# An Antibody Fv Against a Cyclic Nucleotide-Binding Protein

The starting design is an antibody Fv that uses loops from both chains to cover a patch of strands and loops on its target, a cyclic nucleotide-binding domain-containing protein from Alphaproteobacteria. All structures and binding effects described here are computed, not measured.

Target: MADKETESWLKFDFFPAGTELIVQGRQAGGSFMVLKEGEVEVLRDGKFVSTIKQPGAIFGEMSVLLERPHSATVRAVTDVQLYVINDALAVLEAHPSWLLQIARLLAQRVNTTTAQLVALKSREAEEDDVLVLPTNVFSSWADPQI

Starting design: VH: QVQLQESGPGLVKPSETLSLTCTVSGFSDDYQNYHWVRQAPGKGLEWLGVIVNTGTTKYNTPFTSRLTISVDTSKNQFSLKLSSVTAADTAVYYCARFYDGTLAHWGQGTLVTVSS VL: EIVLTQSPDFQSVTPKEKVTITCRASQSVSDFLHWYQQKPDQSPKLLIKHASELVSGIPSRFSGSGSGTDFTLTINSLEAEDAATYYCQQMKSAPLTFGQGTKLEIK

Computed backbone of the complex, before any changes:
């Protein structure tokens, strides 16, 4: 049926507190999300892992990139405003500069995780596993001229 | 084209439960949130609450004890129940669908009168 | 709760004139403020989203501006069909709230 909104790879969404935005074990739908405002929590196997409130934080991207089910649940702690990037692999392949930025952030995450593993210490509560893009990058993704 | 249609009784007695259903036709297969908004005759718009198609709800503060919003995804329907109604609950009730940051799609509205 | 206060409540306007409607939020809503038009016996119709983004199909005489707490809807050359009630609405946080409305009539 062709009475849907026409194709849009970028959608701005609002979800009330308590919404499970990503459910662990659920098959990825080819989308990832970027936090604009609000706070979410990450749970794995029902246990709290971390809180994310930094604007630009990305979640759901690993399941898209690896083509695997989600490894954690992400739940809204407050009402949240976020961007949903639909058809994410195709969008990233069409915008190599964005893909390069994500690759650099993932490389930084690997480097940080490796350093922590070498240290063999109890960690302070940190948000090192959250991939964050600057807010202005999302504006350029909505307007791909940049 | 997404269309929303409110249905339910147009007359409800005081102290009883107002019950409405919104049927969504067209596209509704992703994360969606659906809202109820009402407008008393000659007055402004009042947001009642939201439901995500996965079942999470949030209600406007004055209604938290009386309002229930529910969803039946198999029928593409969501419903409103407002208990213990009074004449102050007389209004046109709209269902609305959130899309791309806003309440972009609205039903035509249904007048519900609370009267003896 | 975020209260939205519109000004004016009512305005009688001559065609072709510029009309300005303001909306003030009791606390910052960033750019999560939207404008709707409602004609008698009709559902609200979205005009402007995110303070300043004109919705497809809406005439270019409509524009929006503002951020944070102070917002403006402008109709640069009023047409007879623009007689309606206009509402601002915030979607920063629940409870979602509307302004009290601004009724425009044609002289």
């Amino acid at each position: 049926m062709a009475d849907k909104e026409t194709e849009s790879w970028l959608k701005f969404d609002f979800f009330p507190a308590g919404t499970e935005l990503i459910v662990q074990g659920r098959q990825a739908g080819g989308s990832f999300m970027v936090l604009k405002e609000g706070e979410v929590e990450v749970l794995r196997d029902g246990k709290f892992v971390s809180t994310i409130k930094q604007p630009g934080a990305i979640f759901g991207e690993m399941s898209v990139l690896l083509e695997r089910p989600h490894s954690a649940t992400v739940r809204a702690v407050t009402d949240v405003q976020l961007y949903v990037i639909n058809d994410a692999l195709a969008v990233l392949e069409a915008h190599p500069s964005w893909l390069l930025q994500i690759a650099r952030l993932l490389a930084q995450r690997v480097n940080t995780t490796t350093a922590q593993l070498v240290a063999l210490k109890s960690r302070e509560a940190e948000e090192d596993d959250v991939l964050v893009l600057p807010t202005n990058v999302f504006s350029s993704w909505a307007d791909p001229q940049i | 084209q997404v269309q929303l249609q409110e249905s339910g009784p147009g007359l409800v007695k005081p102290s009883e439960t107002l019950s409405l259903t919104c049927t969504v036709s067209g596209f509704s297969d992703d994360y969606q949130n659906y809202h109820w908004v009402r407008q008393a005759p000659g007055k402004g718009l009042e947001w009642l609450g939201v439901i995500v198609n996965t079942g999470t709800t949030k209600y406007n503060t004055p209604f938290t004890s009386r309002l229930t919003i529910s969803v039946d995804t198999s029928k593409n329907q969501f419903s409103l129940k407002l208990s213990s109604v009074t004449a102050a609950d007389t209004a046109v009730y709209y269902c609305a669908r959130f899309y791309d940051g806003t309440l972009a799609h609205w039903g035509q509205g249904t007048l519900v009168t609370v009267s003896s | 709760e975020i209260v939205l206060t519109q000004s004016p409540d009512f305005q009688s306007v001559t065609p072709k004139e510029k009309v300005t409607i303001t909306c003030r939020a009791s606390q910052s809503v960033s750019d999560f403020l939207h404008w709707y038009q409602q004609k008698p016996d009709q559902s609200p119709k979205l005009l402007i989203k995110h303070a300043s983004e004109l919705v497809s199909g809406i005439p270019s005489r409509f524009s929006g501006s503002g951020s944070g707490t102070d917002f403006t809807l402008t109709i640069n050359s009023l047409e007879a069909e623009d007689a309606a009630t206009y509402y601002c609405q915030q979607m920063k946080s629940a409870p979602l709230t509307f302004g009290q409305g601004t009724k425009l009539e044609i002289k």

Numbering runs sequentially along each chain. Heavy-chain CDR3 lies along target Lys11 to Phe14, while heavy-chain CDR2 covers target Pro16 and Thr19. The light chain meets target Phe12 and Phe14 and a polar patch formed by target Lys36, Glu37, Asp79 and Gln81. Each step edits the working design, the best variant so far, and is compared with it.

## 1. Light-chain Ser30→Lys + Phe32→Tyr

Light-chain Ser30 only grazes target Glu37, while light-chain Phe32 rests against target Phe12, Lys36, Glu37 and Gln81. Together the edits are predicted to stabilize the complex, and both are kept.

The lysine forms a salt bridge with Glu37. The tyrosine preserves most of the ring's packing and adds hydrogen bonds to Lys36 and Glu37. Both plausibly suit this charged surface, though their contributions cannot be separated. Some heavy-chain contacts with target Glu5 are lost.

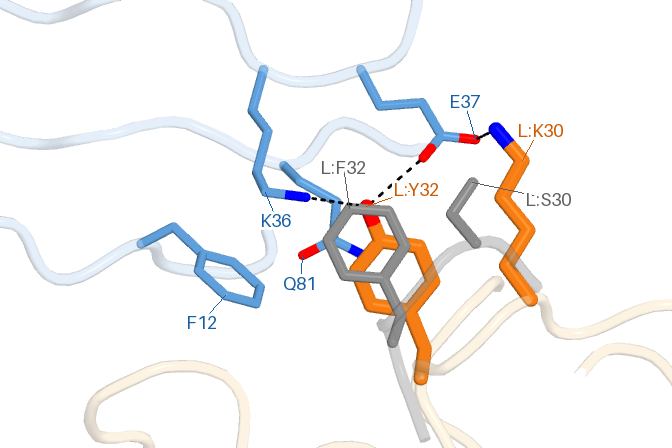
Light-chain Ser30→Lys + Phe32→Tyr, with old side chains gray, new ones orange, and target Phe12, Lys36, Glu37 and Gln81 blue. Dashes in these pictures mark polar contacts in a single prediction; the text goes by what most predictions agree on, which may be fewer bonds.

## 2. Heavy-chain Asp30→Asn + light-chain Tyr32→Ser

Heavy-chain Asp30 brushes target Gly29 to Ser31 and Asn86, and light-chain Tyr32 spans target Phe12 and the polar patch. This variant is predicted to bind more weakly and is set aside.

The asparagine hydrogen-bonds to the backbone of target Gly29, while the serine offers only a hydrogen bond to target Gln81. Losing the tyrosine's contacts is the likelier cause, although neither edit is tested alone.

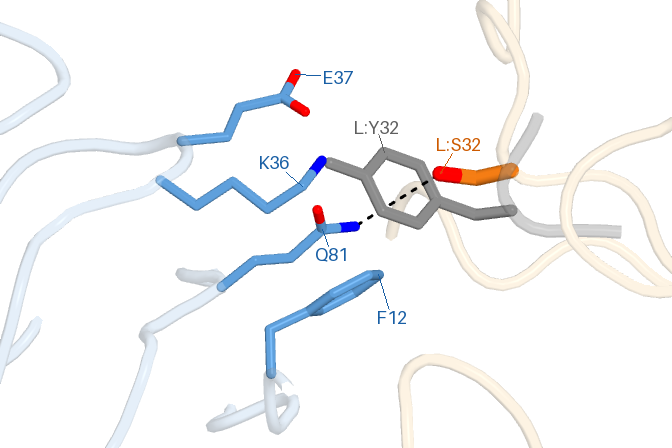
Light-chain Tyr32→Ser beside target Phe12, Lys36, Glu37 and Gln81.

## 3. Heavy-chain Tyr99→Asp

Heavy-chain Tyr99 leans against target Lys11. With aspartate here, the Fv is predicted to bind more tightly, so the edit joins the working design.

A salt bridge to Lys11 replaces the packing. A complementary charge apparently serves this lysine better than an aromatic ring does.

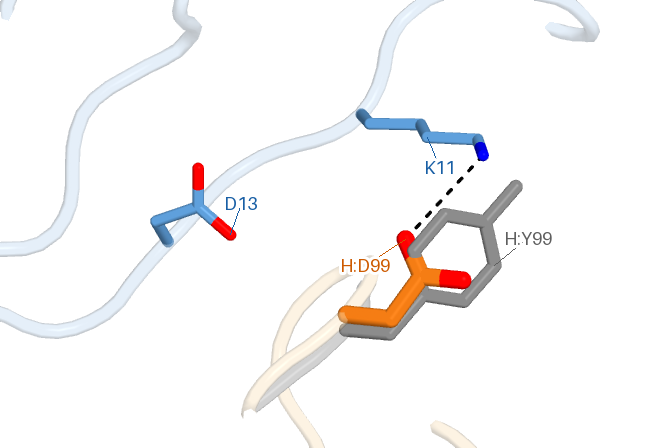
Heavy-chain Tyr99→Asp with target Lys11 and Asp13.

## 4. Light-chain Tyr32→Ile

Light-chain Tyr32 contacts target Phe12 and Gln81 and hydrogen-bonds to target Lys36 and Glu37. The edit is predicted to destabilize the complex greatly, and tyrosine stays.

Isoleucine touches only Gln81. Short, branched and nonpolar, it probably cannot replace either the ring's reach or its hydroxyl. This single edit isolates the position's importance.

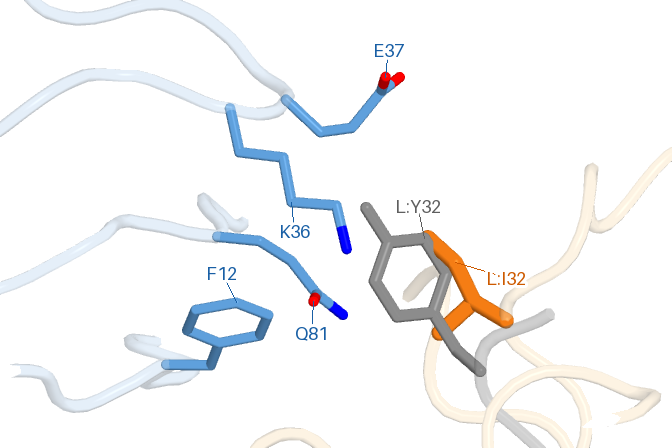
Light-chain Tyr32→Ile near target Phe12, Lys36, Glu37 and Gln81.

## 5. Heavy-chain Thr54→Ile

Heavy-chain Thr54 has no lasting contact with the target. Predicted binding is essentially unchanged, and the edit is not kept.

Isoleucine merely skims target Thr19 and Glu20, probably burying too little surface to matter. A salt bridge also appears between heavy-chain Lys58 and target Asp79, without net benefit.

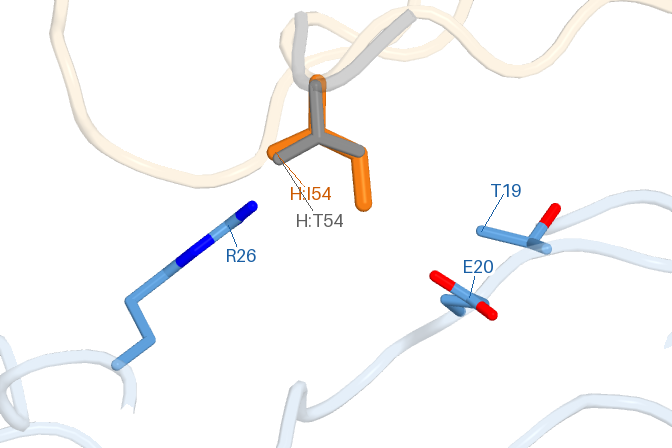
Heavy-chain Thr54→Ile with target Thr19, Glu20 and Arg26.

## 6. Light-chain Tyr32→Phe + Leu96→Arg

Light-chain Tyr32 bonds to target Lys36 and Glu37, and light-chain Leu96 sits against target Phe14. The variant is predicted to bind far more weakly, and both edits are dropped.

The complex cannot be modelled reliably, so contacts offer no explanation. Phenylalanine lacks the hydroxyl but is accommodated in the starting design. Suspicion therefore falls on arginine, which would put a bulky charge at a hydrophobic contact.

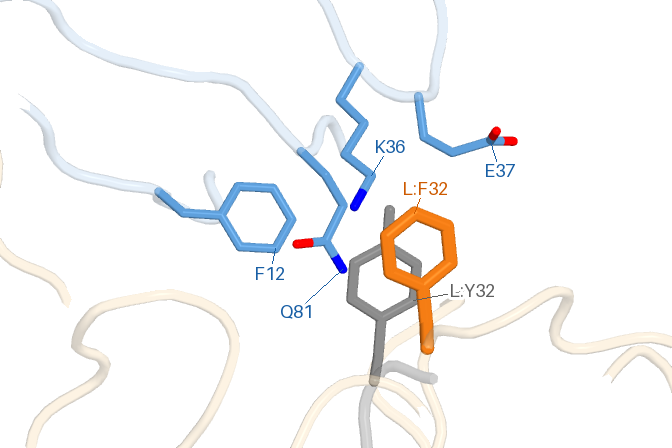
Light-chain Tyr32→Phe with target Phe12, Lys36, Glu37 and Gln81.

## 7. Heavy-chain Phe98→Leu

Heavy-chain Phe98 lies against target Asp13 and Phe14. Leucine is predicted to stabilize the complex and is carried forward.

It touches the same residues, but the backbones of heavy-chain Asp100 and Gly101 now hydrogen-bond to target Asp13, and light-chain Met91 gains contact with target Phe14. The smaller side chain may let the neighboring loops settle closer.

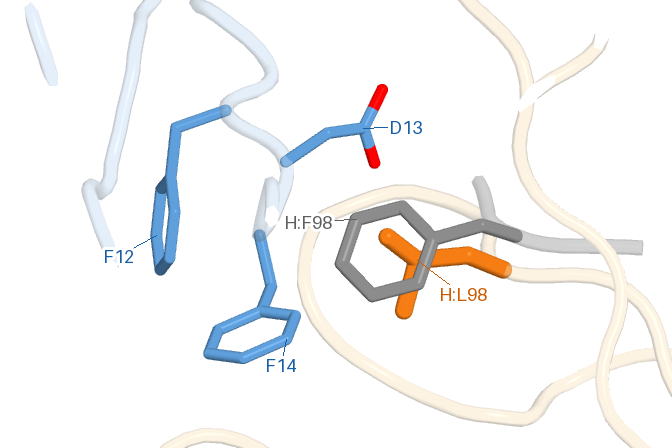
Heavy-chain Phe98→Leu beside target Phe12, Asp13 and Phe14.

## 8. Heavy-chain Gly101→Glu

The backbone of heavy-chain Gly101 hydrogen-bonds to target Asp13 and to the backbone of target Phe12. A large destabilization is predicted, so glycine remains.

Glutamate keeps the Phe12 bond and presses against that residue, but heavy-chain positions 100 and 101 both lose their bonds to Asp13. The likely problems are crowding and a negative charge near the target's aspartate.

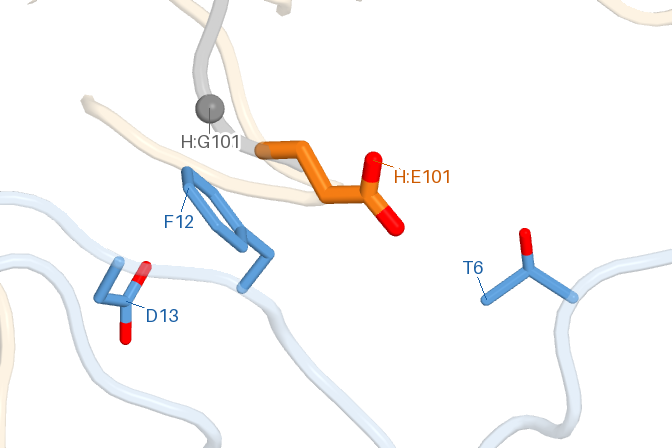
Heavy-chain Gly101→Glu with target Thr6, Phe12 and Asp13.

## 9. Heavy-chain Thr54→Asn

Heavy-chain Thr54 now lies just within reach of target Glu20 and Arg26. The variant is predicted to bind about as tightly as the working design, which keeps threonine.

Asparagine hydrogen-bonds to the Glu20 backbone. At the interface rim, such a bond may simply replace one made with water.

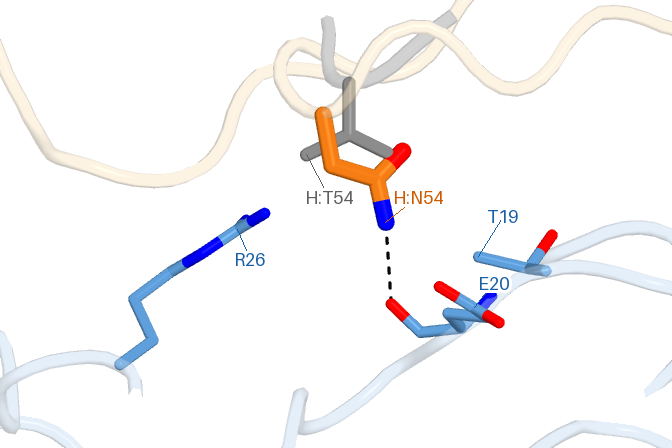
Heavy-chain Thr54→Asn near target Thr19, Glu20 and Arg26.

## 10. Heavy-chain Tyr31→Leu + Leu98→Gly

Heavy-chain Tyr31 covers target Leu21, Met33 and Val84, while heavy-chain Leu98 meets target Asp13 and Phe14. The prediction is tighter binding, and both edits enter the working design.

The new leucine nestles among target Phe15, Leu21 and Met33. Glycine makes little contact, but heavy-chain Asn33 gains a hydrogen bond to target Asp13, and heavy-chain CDR2 gains packing against target Pro16 and Gly18. A better hydrophobic fit, relief of crowding, or both could be responsible.

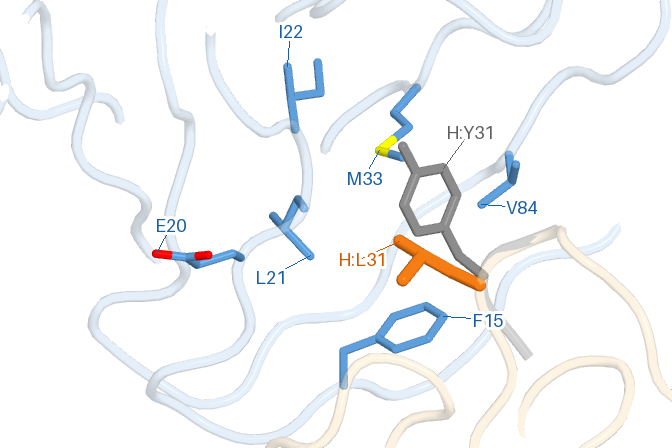
Heavy-chain Tyr31→Leu among target Phe15, Leu21, Met33 and Val84.

## 11. Heavy-chain Gly98→Asn + light-chain Tyr32→Asn

Heavy-chain Gly98 scarcely reaches target Asp13, whereas light-chain Tyr32 engages target Phe12, Lys36, Glu37 and Gln81. The pair is predicted to destabilize the complex and is discarded.

Heavy-chain Asn98 bonds to target Asp13, but heavy-chain Asn33 and Gly101 stop doing so. Light-chain Asn32 makes only a hydrogen bond to target Gln81. Either disruption could explain the result.

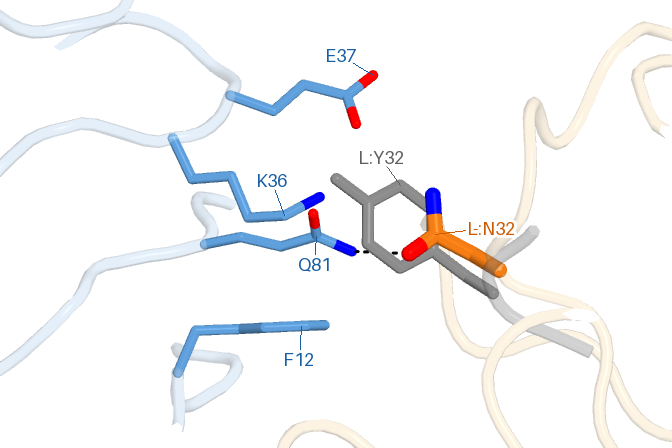
Light-chain Tyr32→Asn beside target Phe12, Lys36, Glu37 and Gln81.

## 12. Light-chain Met91→Ile

Light-chain Met91 touches target Phe14, and its backbone bonds to target Gln81. Predicted stability hardly moves, and methionine is retained.

Isoleucine preserves both interactions, suggesting that either hydrophobic side chain suffices.

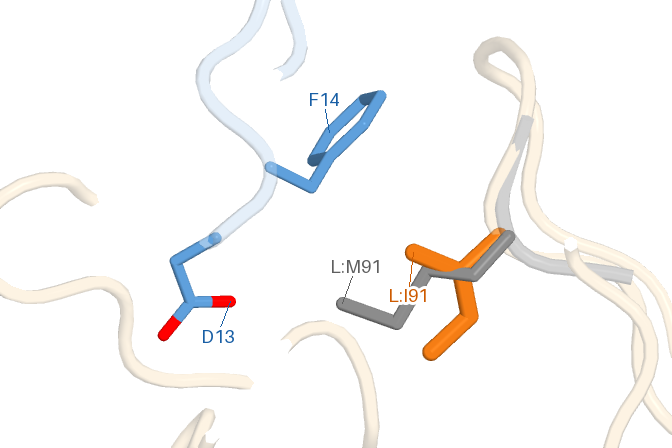
Light-chain Met91→Ile with target Asp13 and Phe14.

## 13. Light-chain Ala94→His

Light-chain Ala94 hydrogen-bonds through its backbone to target Asp79. The edit is predicted to be roughly neutral and is not adopted.

Histidine adds a side-chain bond to Asp79 and packing against target Phe14, Pro16 and Asp79. However, the heavy chain loses bonds to target Asp13 and some contact with Pro16, so gains and losses may cancel.

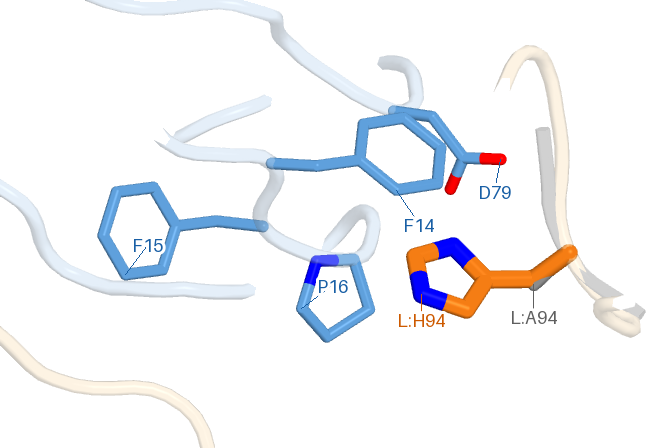
Light-chain Ala94→His near target Phe14, Phe15, Pro16 and Asp79.

## 14. Heavy-chain Asn33→Phe

Heavy-chain Asn33 hydrogen-bonds to target Asp13 and the backbone of target Phe14. With phenylalanine, the Fv is predicted to bind much more weakly, so asparagine stays.

The ring contacts target Phe15 and Thr19 but forms neither bond, and heavy-chain Val52 loses its hold on target Phe15 and Pro16. The added bulk probably displaces existing packing while leaving polar groups unpaired.

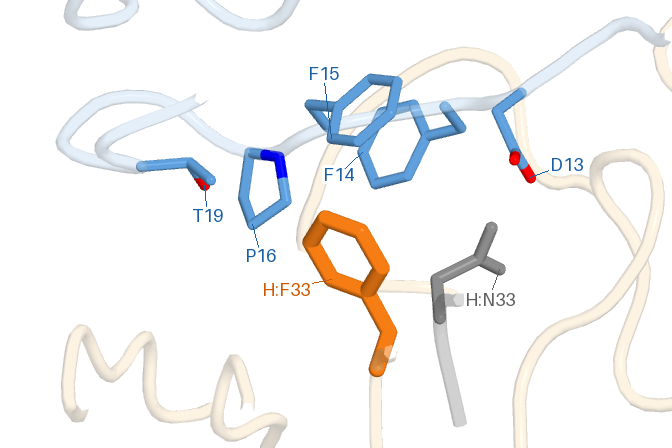
Heavy-chain Asn33→Phe with target Asp13, Phe14, Phe15, Pro16 and Thr19.

## The final design and what the target wants

The best design overall is that of step 10, predicted to bind far more tightly than the start. It carries heavy-chain Tyr31→Leu + Phe98→Gly + Tyr99→Asp and light-chain Ser30→Lys + Phe32→Tyr.

Final design: VH: QVQLQESGPGLVKPSETLSLTCTVSGFSDDLQNYHWVRQAPGKGLEWLGVIVNTGTTKYNTPFTSRLTISVDTSKNQFSLKLSSVTAADTAVYYCARGDDGTLAHWGQGTLVTVSS VL: EIVLTQSPDFQSVTPKEKVTITCRASQSVKDYLHWYQQKPDQSPKLLIKHASELVSGIPSRFSGSGSGTDFTLTINSLEAEDAATYYCQQMKSAPLTFGQGTKLEIK

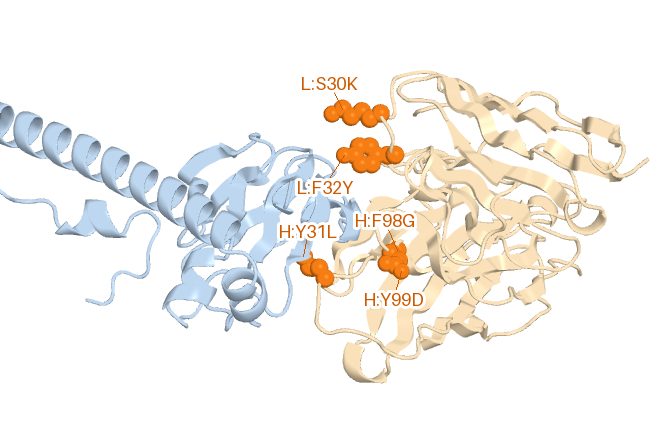
The final complex, with the target pale blue, the Fv pale orange, and side chains that differ from the start as orange spheres.

The predictions favor a close, hydrogen-bonded fit along target Lys11 to Phe14. On the heavy chain, that means aspartate at 99, glycine at 101, asparagine at 33 and something smaller than phenylalanine at 98. On the light chain, they favor tyrosine at 32, combining aromatic packing with bonds to target Lys36 and Glu37.

Support for a hydrophobic leucine at heavy-chain 31 and light-chain 96, and for a positive charge at light-chain 30, comes only from paired edits. Heavy-chain 54 and light-chain 91 and 94 tolerate the replacements tried.

The predictions disfavor removing the light-chain Tyr32 ring, adding bulk at heavy-chain 33 or 101, and probably placing a charge against target Phe14. New contacts appear to be worth little when they cost the hydrogen bonds around target Asp13.